Researcher: The target is a ferredoxin family protein from the TACK group.

Target sequence: MDIPREEIPWFPSINYEKCIGCLTCVKMCPHNVYDVEGNAPRPVVKNPYECVIGCQSCARMCPNSAINFPSTEELKKTLRELRQKYSR

Starting minibinder: RSARDQVIEAMKYMAKIASEKDRKAFEEFIEIVRKNPASAEEAFREIVRKNPPSDEAVKDMKDLAELFVEVNS

Modelled complex:
């Protein structure tokens, strides 16, 4: 499957109403998806396409459940459409 | 890195952050699915039946199994 990573919408979204600024997601992610912004430090998604497809470890580790990912059903549908687009 | 390789990496990373009980379930699942992608749903059911992991891990394993089948086509 030769689909460009940038076409695959798998990356975290942060609900800042729930986020407590603990930075656990920044510390645990080995792929540099997150960075820190501001003086009351808070995480930001800086490199969304560095996120590994299917991984949601950061959401599981978030103490206030502030991190969301697309549903598996939505991603599967998107992957089917993209596969057709990049198939010959 | 192929989408299949990324999903395998995702499974390994989810296993790494899991409790010891859940980690063993993830690792067994990864081994079976890598060998035979078509058996992902059966592998999931057998692991859950024999030594059920936490409800959260079951959900994550099911999601990853379905995604693996999709990207491995």
């Amino acid at each position: 499957m030769d689909i460009p990573r940038e076409e695959i919408p798998w990356f975290p979204s942060i609900n800042y109403e729930k986020c407590i600024g603990c930075l656990t997601c920044v510390k645990m992610c080995p792929h540099n998806v997150y960075d820190v912004e501001g003086n009351a430090p808070r995480p930001v998604v800086k490199n969304p396409y560095e996120c590994v497809i299917g991984c949601q470890s950061c959401a599981r580790m978030c103490p206030n459940s502030a991190i969301n990912f697309p549903s598996t059903e939505e991603l599967k549908k998107t992957l089917r459409e993209l596969r057709q687009k990049y198939s010959r | 890195r192929s989408a299949r390789d990324q999903v395998i990496e995702a499974m390994k990373y989810m296993a790494k952050i899991a409790s010891e009980k859940d980690r063993k379930a993830f690792e067994e699942f990864i081994e079976i699915v890598r060998k035979n992608p078509a058996s992902a749903e059966e592998a999931f059911r057998e692991i859950v039946r024999k030594n059920p992991p936490s409800d959260e891990a079951v959900k994550d394993m099911k999601d990853l199994a379905e995604l693996f089948v999709e990207v491995n086509s």

Modeller: All structures and outcomes here are computed predictions, with no laboratory measurement behind them.

Researcher: The binder's Met14, in helix 1, rests against target Gln56 and Ser57. What does M14Y do to the strength of the complex?

Modeller: Nothing notable is predicted, so the starting design remains the parent. The tyrosine touches target Cys55 and hydrogen-bonds to the backbone of Gln56, apparently an even trade.

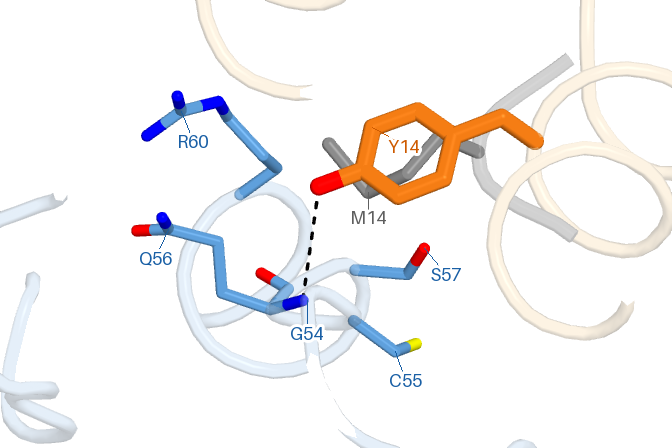
M14Y beside target Cys55, Gln56 and Ser57, with the old side chain gray, the new one orange and target residues blue. In every panel, a dashed line is a polar contact in that particular model; some don't hold up in repeat predictions, and the text doesn't count them.

Researcher: Binder Gln6 touches target Ile53 and hydrogen-bonds to its backbone, while Glu9 hydrogen-bonds to target His31 and touches Val52. Is Q6L+E9L likely to strengthen binding?

Modeller: No, it is predicted to weaken it greatly, and the parent stays. No reliable bound arrangement emerges, so neither leucine can be singled out.

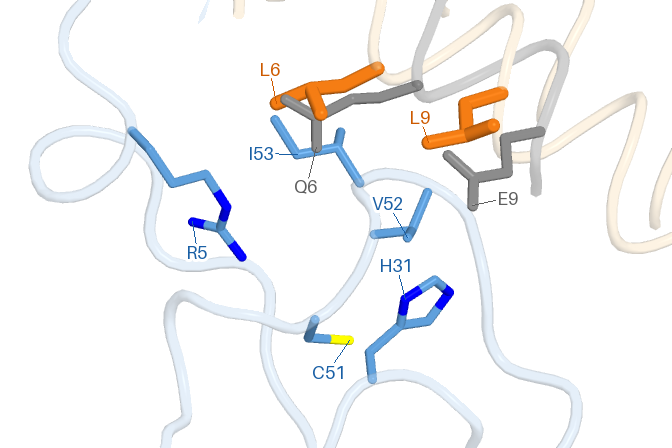
Q6L+E9L near target His31, Val52 and Ile53.

Researcher: In helix 4, binder Glu70 lies against target Lys76 and Leu79 and forms salt bridges with Arg80 and Arg83. What would you expect from changing it along with that same pair, in Q6F+E9T+E70W?

Modeller: Expect much weaker binding, so these are dropped. The binder cannot be placed with confidence. Tryptophan cannot form salt bridges, but its effect is inseparable from the other mutations.

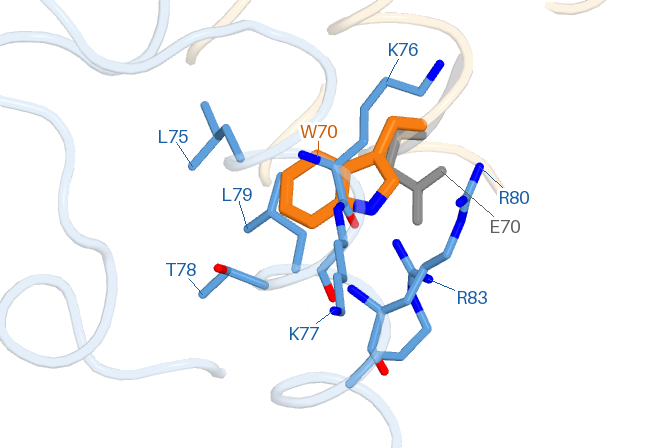
E70W, laid onto the parent's pose, near target Lys76, Leu79, Arg80 and Arg83.

Researcher: Also in helix 4, Glu56 forms a salt bridge with target Arg60, Leu67 touches target Leu75, and Val69 has no steady partner on the target. What does E56Q+L67I+V69A do to the complex?

Modeller: It strengthens it in the prediction, and all three carry forward. Binder Gln56 still touches target Arg60, and Ile67 meets target Thr72 as well as Leu75. Binder Val7 and Val71 pick up target Ile53 and Leu79, respectively. Broader packing may explain the gain, though no single mutation can be credited.

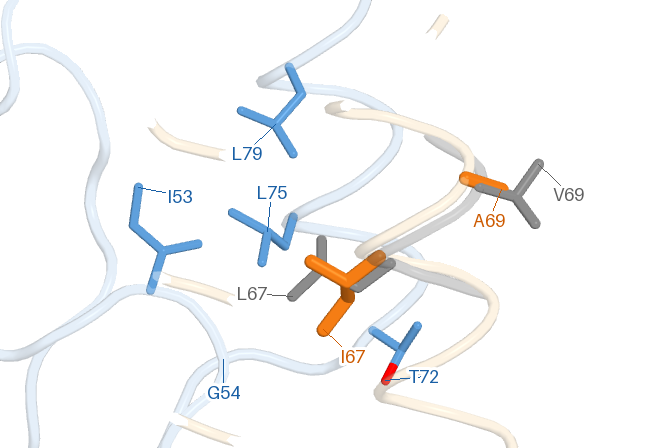
L67I+V69A with target Thr72, Leu75 and Leu79.

Researcher: In this parent, Glu9 hydrogen-bonds to target His31, and Ile17 sits against target Ser57 and Met61. Is E9T+I17V likely to strengthen binding?

Modeller: No, it is predicted to be neutral, and neither is kept. Thr9 trades the hydrogen bond for contact with target Val52, while the smaller Val17 reaches the same partners as isoleucine.

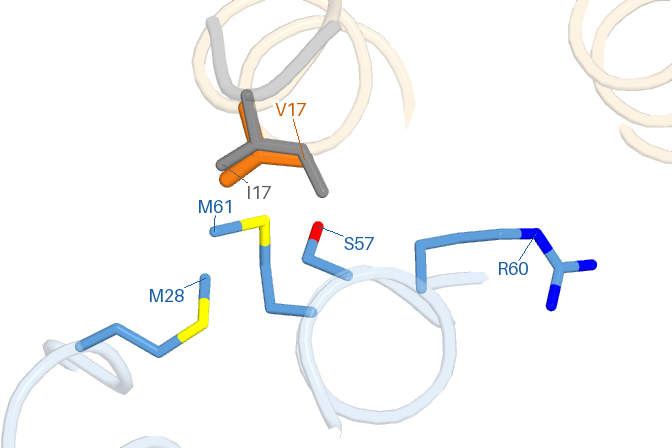
I17V beside target Ser57 and Met61.

Researcher: Binder Ala10 lies against target Gly54 and Cys55, Asp60 pairs with target Arg60, and Asp63 hydrogen-bonds to target Thr72. What would you expect from A10L+D60H+D63L?

Modeller: Expect far weaker binding, leaving the parent unchanged. There is no dependable pose to inspect. Leucine may be too bulky at position 10, or removing the aspartates may cost useful polar contacts.

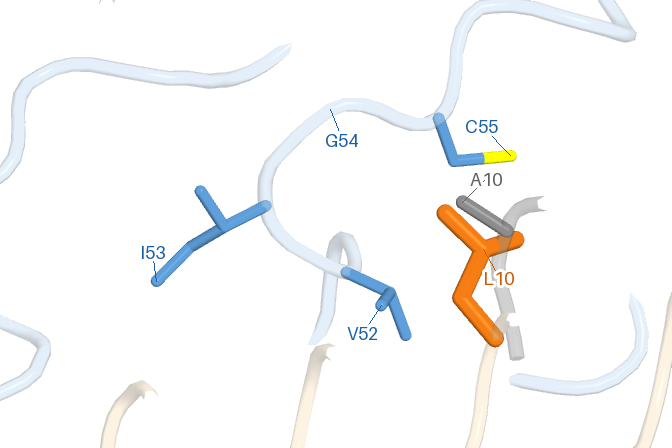
A10L beside target Gly54 and Cys55.

Researcher: Binder Arg49, in helix 3, makes no steady target contact. What does R49K do to binding?

Modeller: Nothing notable is predicted, and arginine stays. Lysine keeps the charge and likewise sits outside the interface. Binder Ile67 loses touch with target Thr72 at no evident cost.

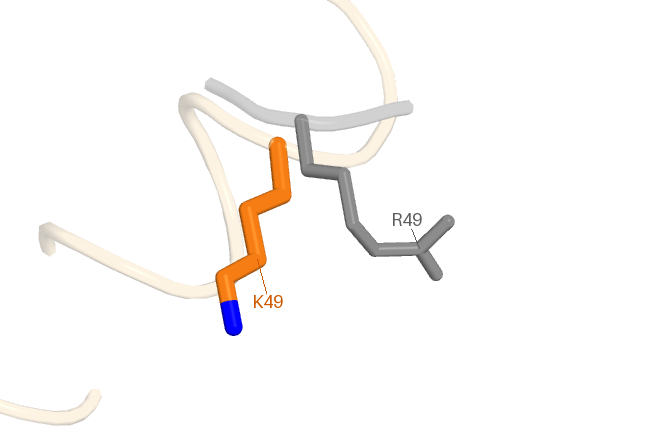
R49K, with no target residue close enough to draw.

Researcher: Back at binder Gln6, which touches and hydrogen-bonds to target Ile53, is Q6L alone likely to strengthen binding?

Modeller: No, computed binding is about the same, so glutamine stays. Leu6 meets target Arg5 and Ile53. The backbone hydrogen bond goes, as does the one from binder Glu9 to target His31, but new packing around target Val52 and Cys55 may compensate.

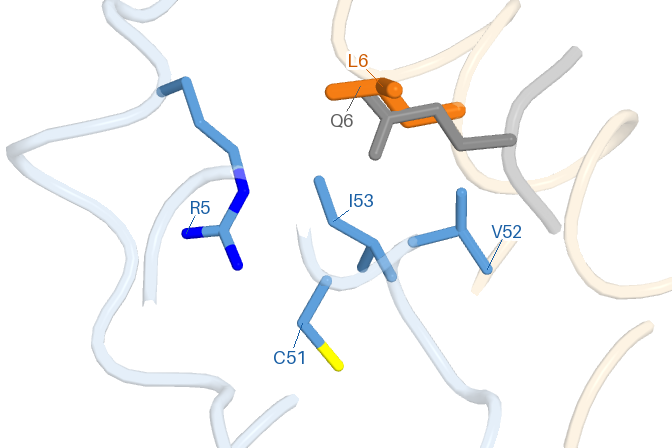
Q6L near target Arg5, Val52 and Ile53.

Researcher: Binder Gln6 and Val7 both contact target Ile53, and Glu9 bonds to target His31. What would you expect from Q6Y+V7L+E9I?

Modeller: Expect much weaker binding, and the parent stands. Tyr6 and Ile9 both settle on target Val52, while Leu7 only grazes target Ile53 and Gly54. A poorer fit around Ile53 may contribute. Once again, a variant replacing both Gln6 and Glu9 fares badly.

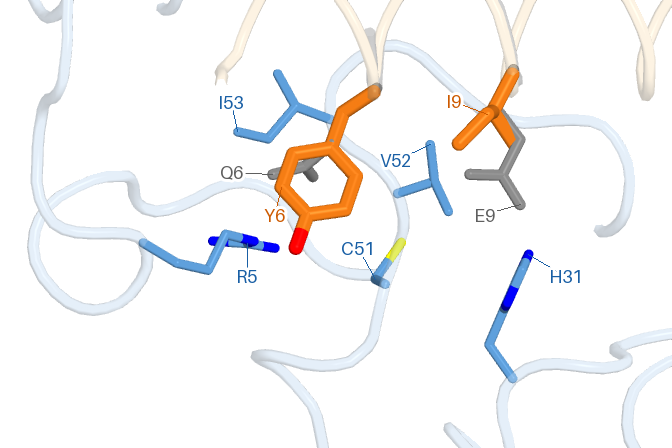
Q6Y+E9I near target His31, Val52 and Ile53.

Researcher: Binder Ile67 nestles against target Thr72 and Leu75. What does I67W do to the strength of the complex?

Modeller: It weakens it sharply in the prediction, so isoleucine stays. No convincing pose forms. A site that accepts leucine and isoleucine probably lacks room for tryptophan's rigid double ring.

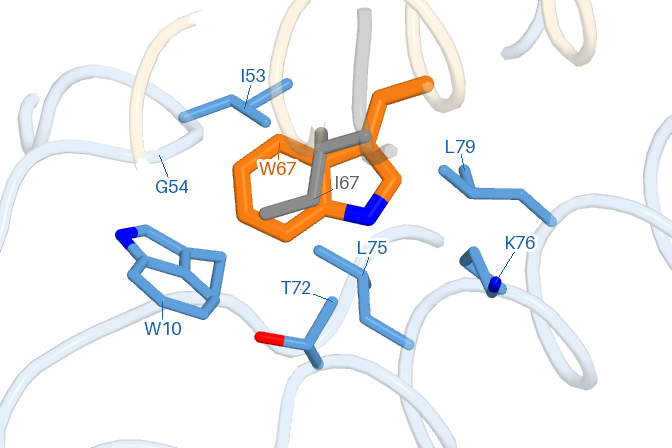
I67W among target Thr72, Leu75 and Leu79.

Researcher: Arg1, at the binder's tip, just brushes target Val52. Is R1S likely to strengthen binding?

Modeller: Yes, that is the prediction, and Ser1 joins the parent. It has no lasting contact with the target, so the contacts do not explain the gain.

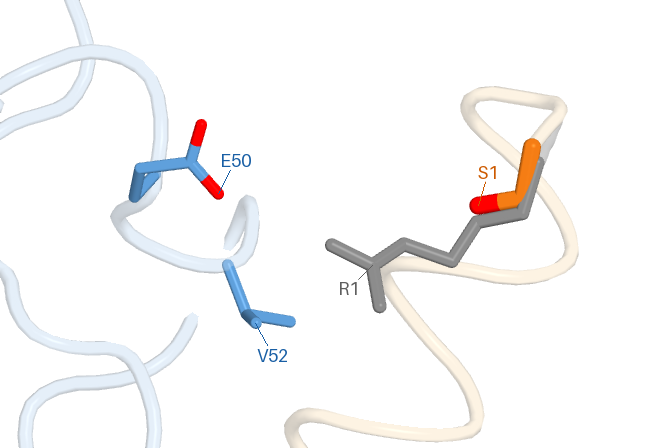
R1S near target Glu50 and Val52.

Researcher: Binder Val7 touches target Ile53, and Met14 touches target Gln56. What would you expect from V7A+M14E?

Modeller: Expect far weaker binding, so both are discarded. The binder's placement becomes uncertain. Alanine offers less nonpolar surface, and glutamate may bury an unpaired charge; either could be responsible.

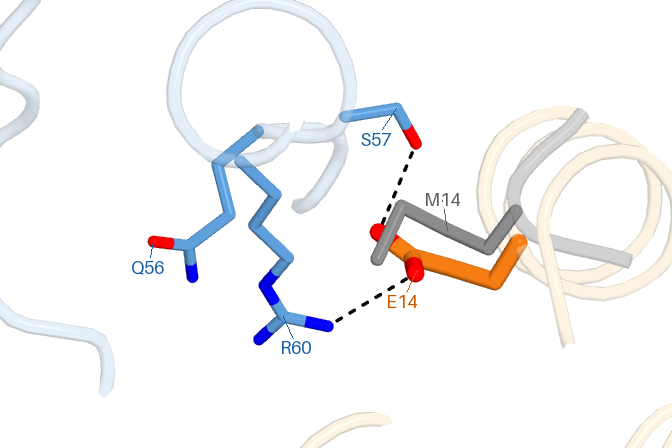
M14E near target Gln56, Ser57 and Arg60.

Researcher: In helix 1, Ala3 hardly reaches target Ile53, while Ile17 contacts target Ser57 and Met61. What does A3L+I17V do to the complex?

Modeller: It is predicted to strengthen it, and both carry forward. Leu3 reaches target Ile3 and Ile8, and Val17 keeps the old partners. The added hydrophobic contact is a plausible cause, although A3L is not tried alone.

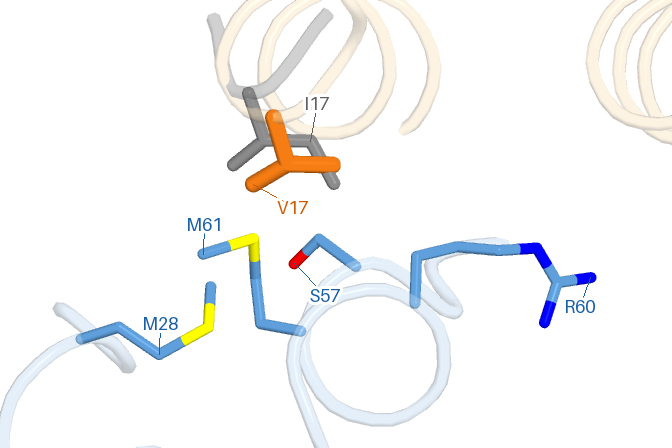
I17V with target Met28, Ser57 and Met61.

Researcher: Binder Leu64, in helix 4, lies over target Gly54. Is L64R likely to strengthen binding?

Modeller: No, modelled binding weakens, and leucine stays. Arginine hydrogen-bonds to target Gln56 and the Gly54 backbone, but binder Met14 loses target Gln56 and Ser57, and binder Val17 also loses Ser57. The long, charged side chain seems to gain its bonds at the expense of neighbouring packing.

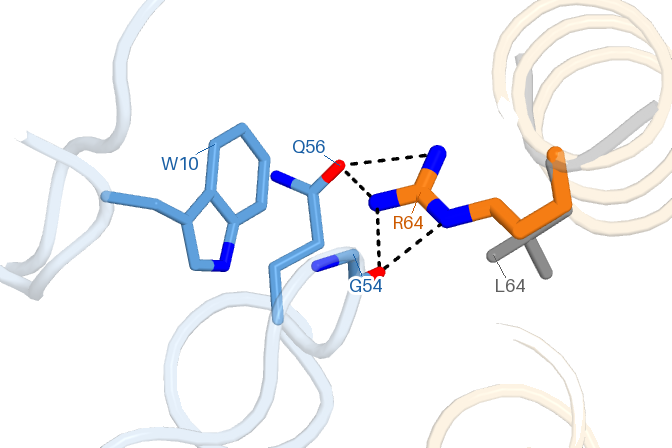
L64R beside target Gly54 and Gln56.

Researcher: Binder Tyr13, in helix 1, leans on target Pro30 and His31. What would you expect from Y13N?

Modeller: Expect stronger binding, and this becomes the parent. Asn13 hydrogen-bonds to target His31 and touches Cys55. Binder Gln6 gains contact with target Val52, and Glu9 with target His31. A small polar side chain may let the helix fit these loops more closely.

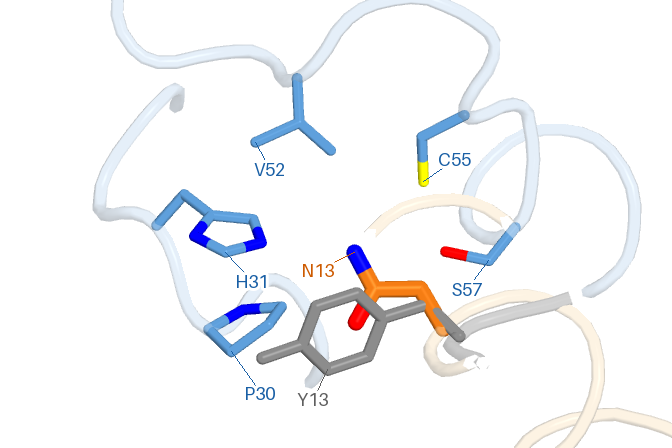
Y13N among target Pro30, His31 and Cys55.

Researcher: Binder Glu9 now rests against target His31 and Val52. What does E9L do to binding?

Modeller: Nothing notable is predicted, so glutamate stays. Leucine keeps both partners, suggesting that the charge is dispensable here. Backbone hydrogen bonds appear between binder residues 13 and 14 and target Ser57, while binder Gln6 and Val7 lose some packing.

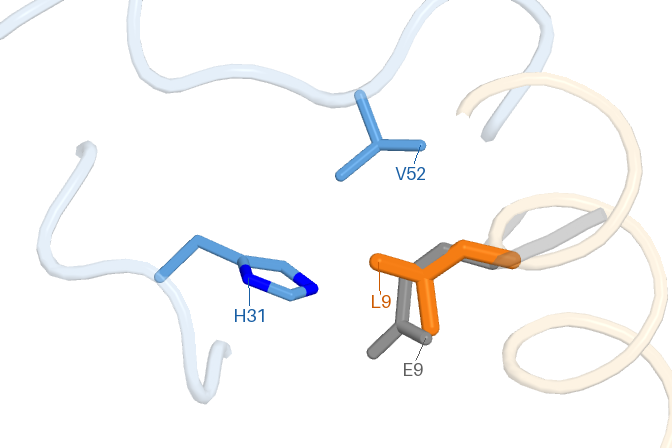
E9L beside target His31 and Val52.

Researcher: Which design comes out best overall?

Modeller: The one carrying R1S+A3L+Y13N+I17V+E56Q+L67I+V69A. It has a confidently modelled interface and is predicted to bind far better than the start.

Final sequence: SSLRDQVIEAMKNMAKVASEKDRKAFEEFIEIVRKNPASAEEAFREIVRKNPPSDQAVKDMKDLAEIFAEVNS

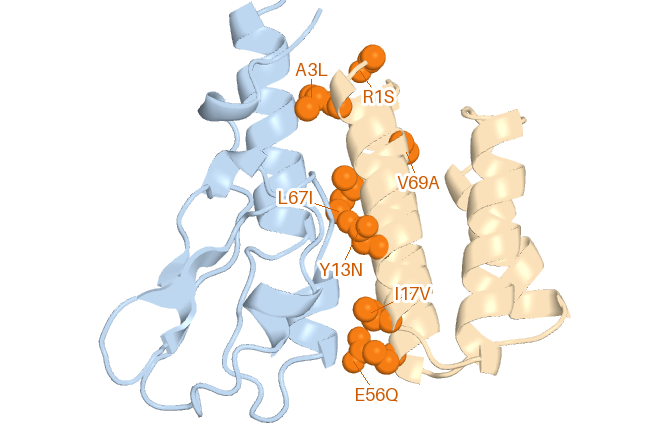
The whole final complex, with the target pale blue, the binder pale orange and side chains that differ from the start as orange spheres.

Researcher: What does this target want from a binder?

Modeller: The predictions favor two helices sharing the interface. Helix 1 covers the target's Val52 to Met61 stretch with modest nonpolar side chains at 7, 10 and 17, and methionine or tyrosine at 14. Its Leu3 extends the packing to target Ile3 and Ile8. Gln6 bonds to the target's Ile53 backbone, and at 13, asparagine suits target His31 better than tyrosine does.

On helix 4, they favor aliphatic side chains at 64 and 67, facing target Gly54 and Leu75. The best design surrounds these with acids: Asp60 meets target Arg60, Asp63 target Thr72, Glu66 target Lys76, and Glu70 target Arg80 and Arg83, though none of these is changed alone.

The predictions argue against tryptophan at binder position 67 and arginine at 64, and against V7A+M14E and A10L+D60H+D63L as sets. Binder Gln6 and Glu9 each tolerate leucine separately, in the parents where that is tried, but every variant replacing both is predicted to bind far more weakly.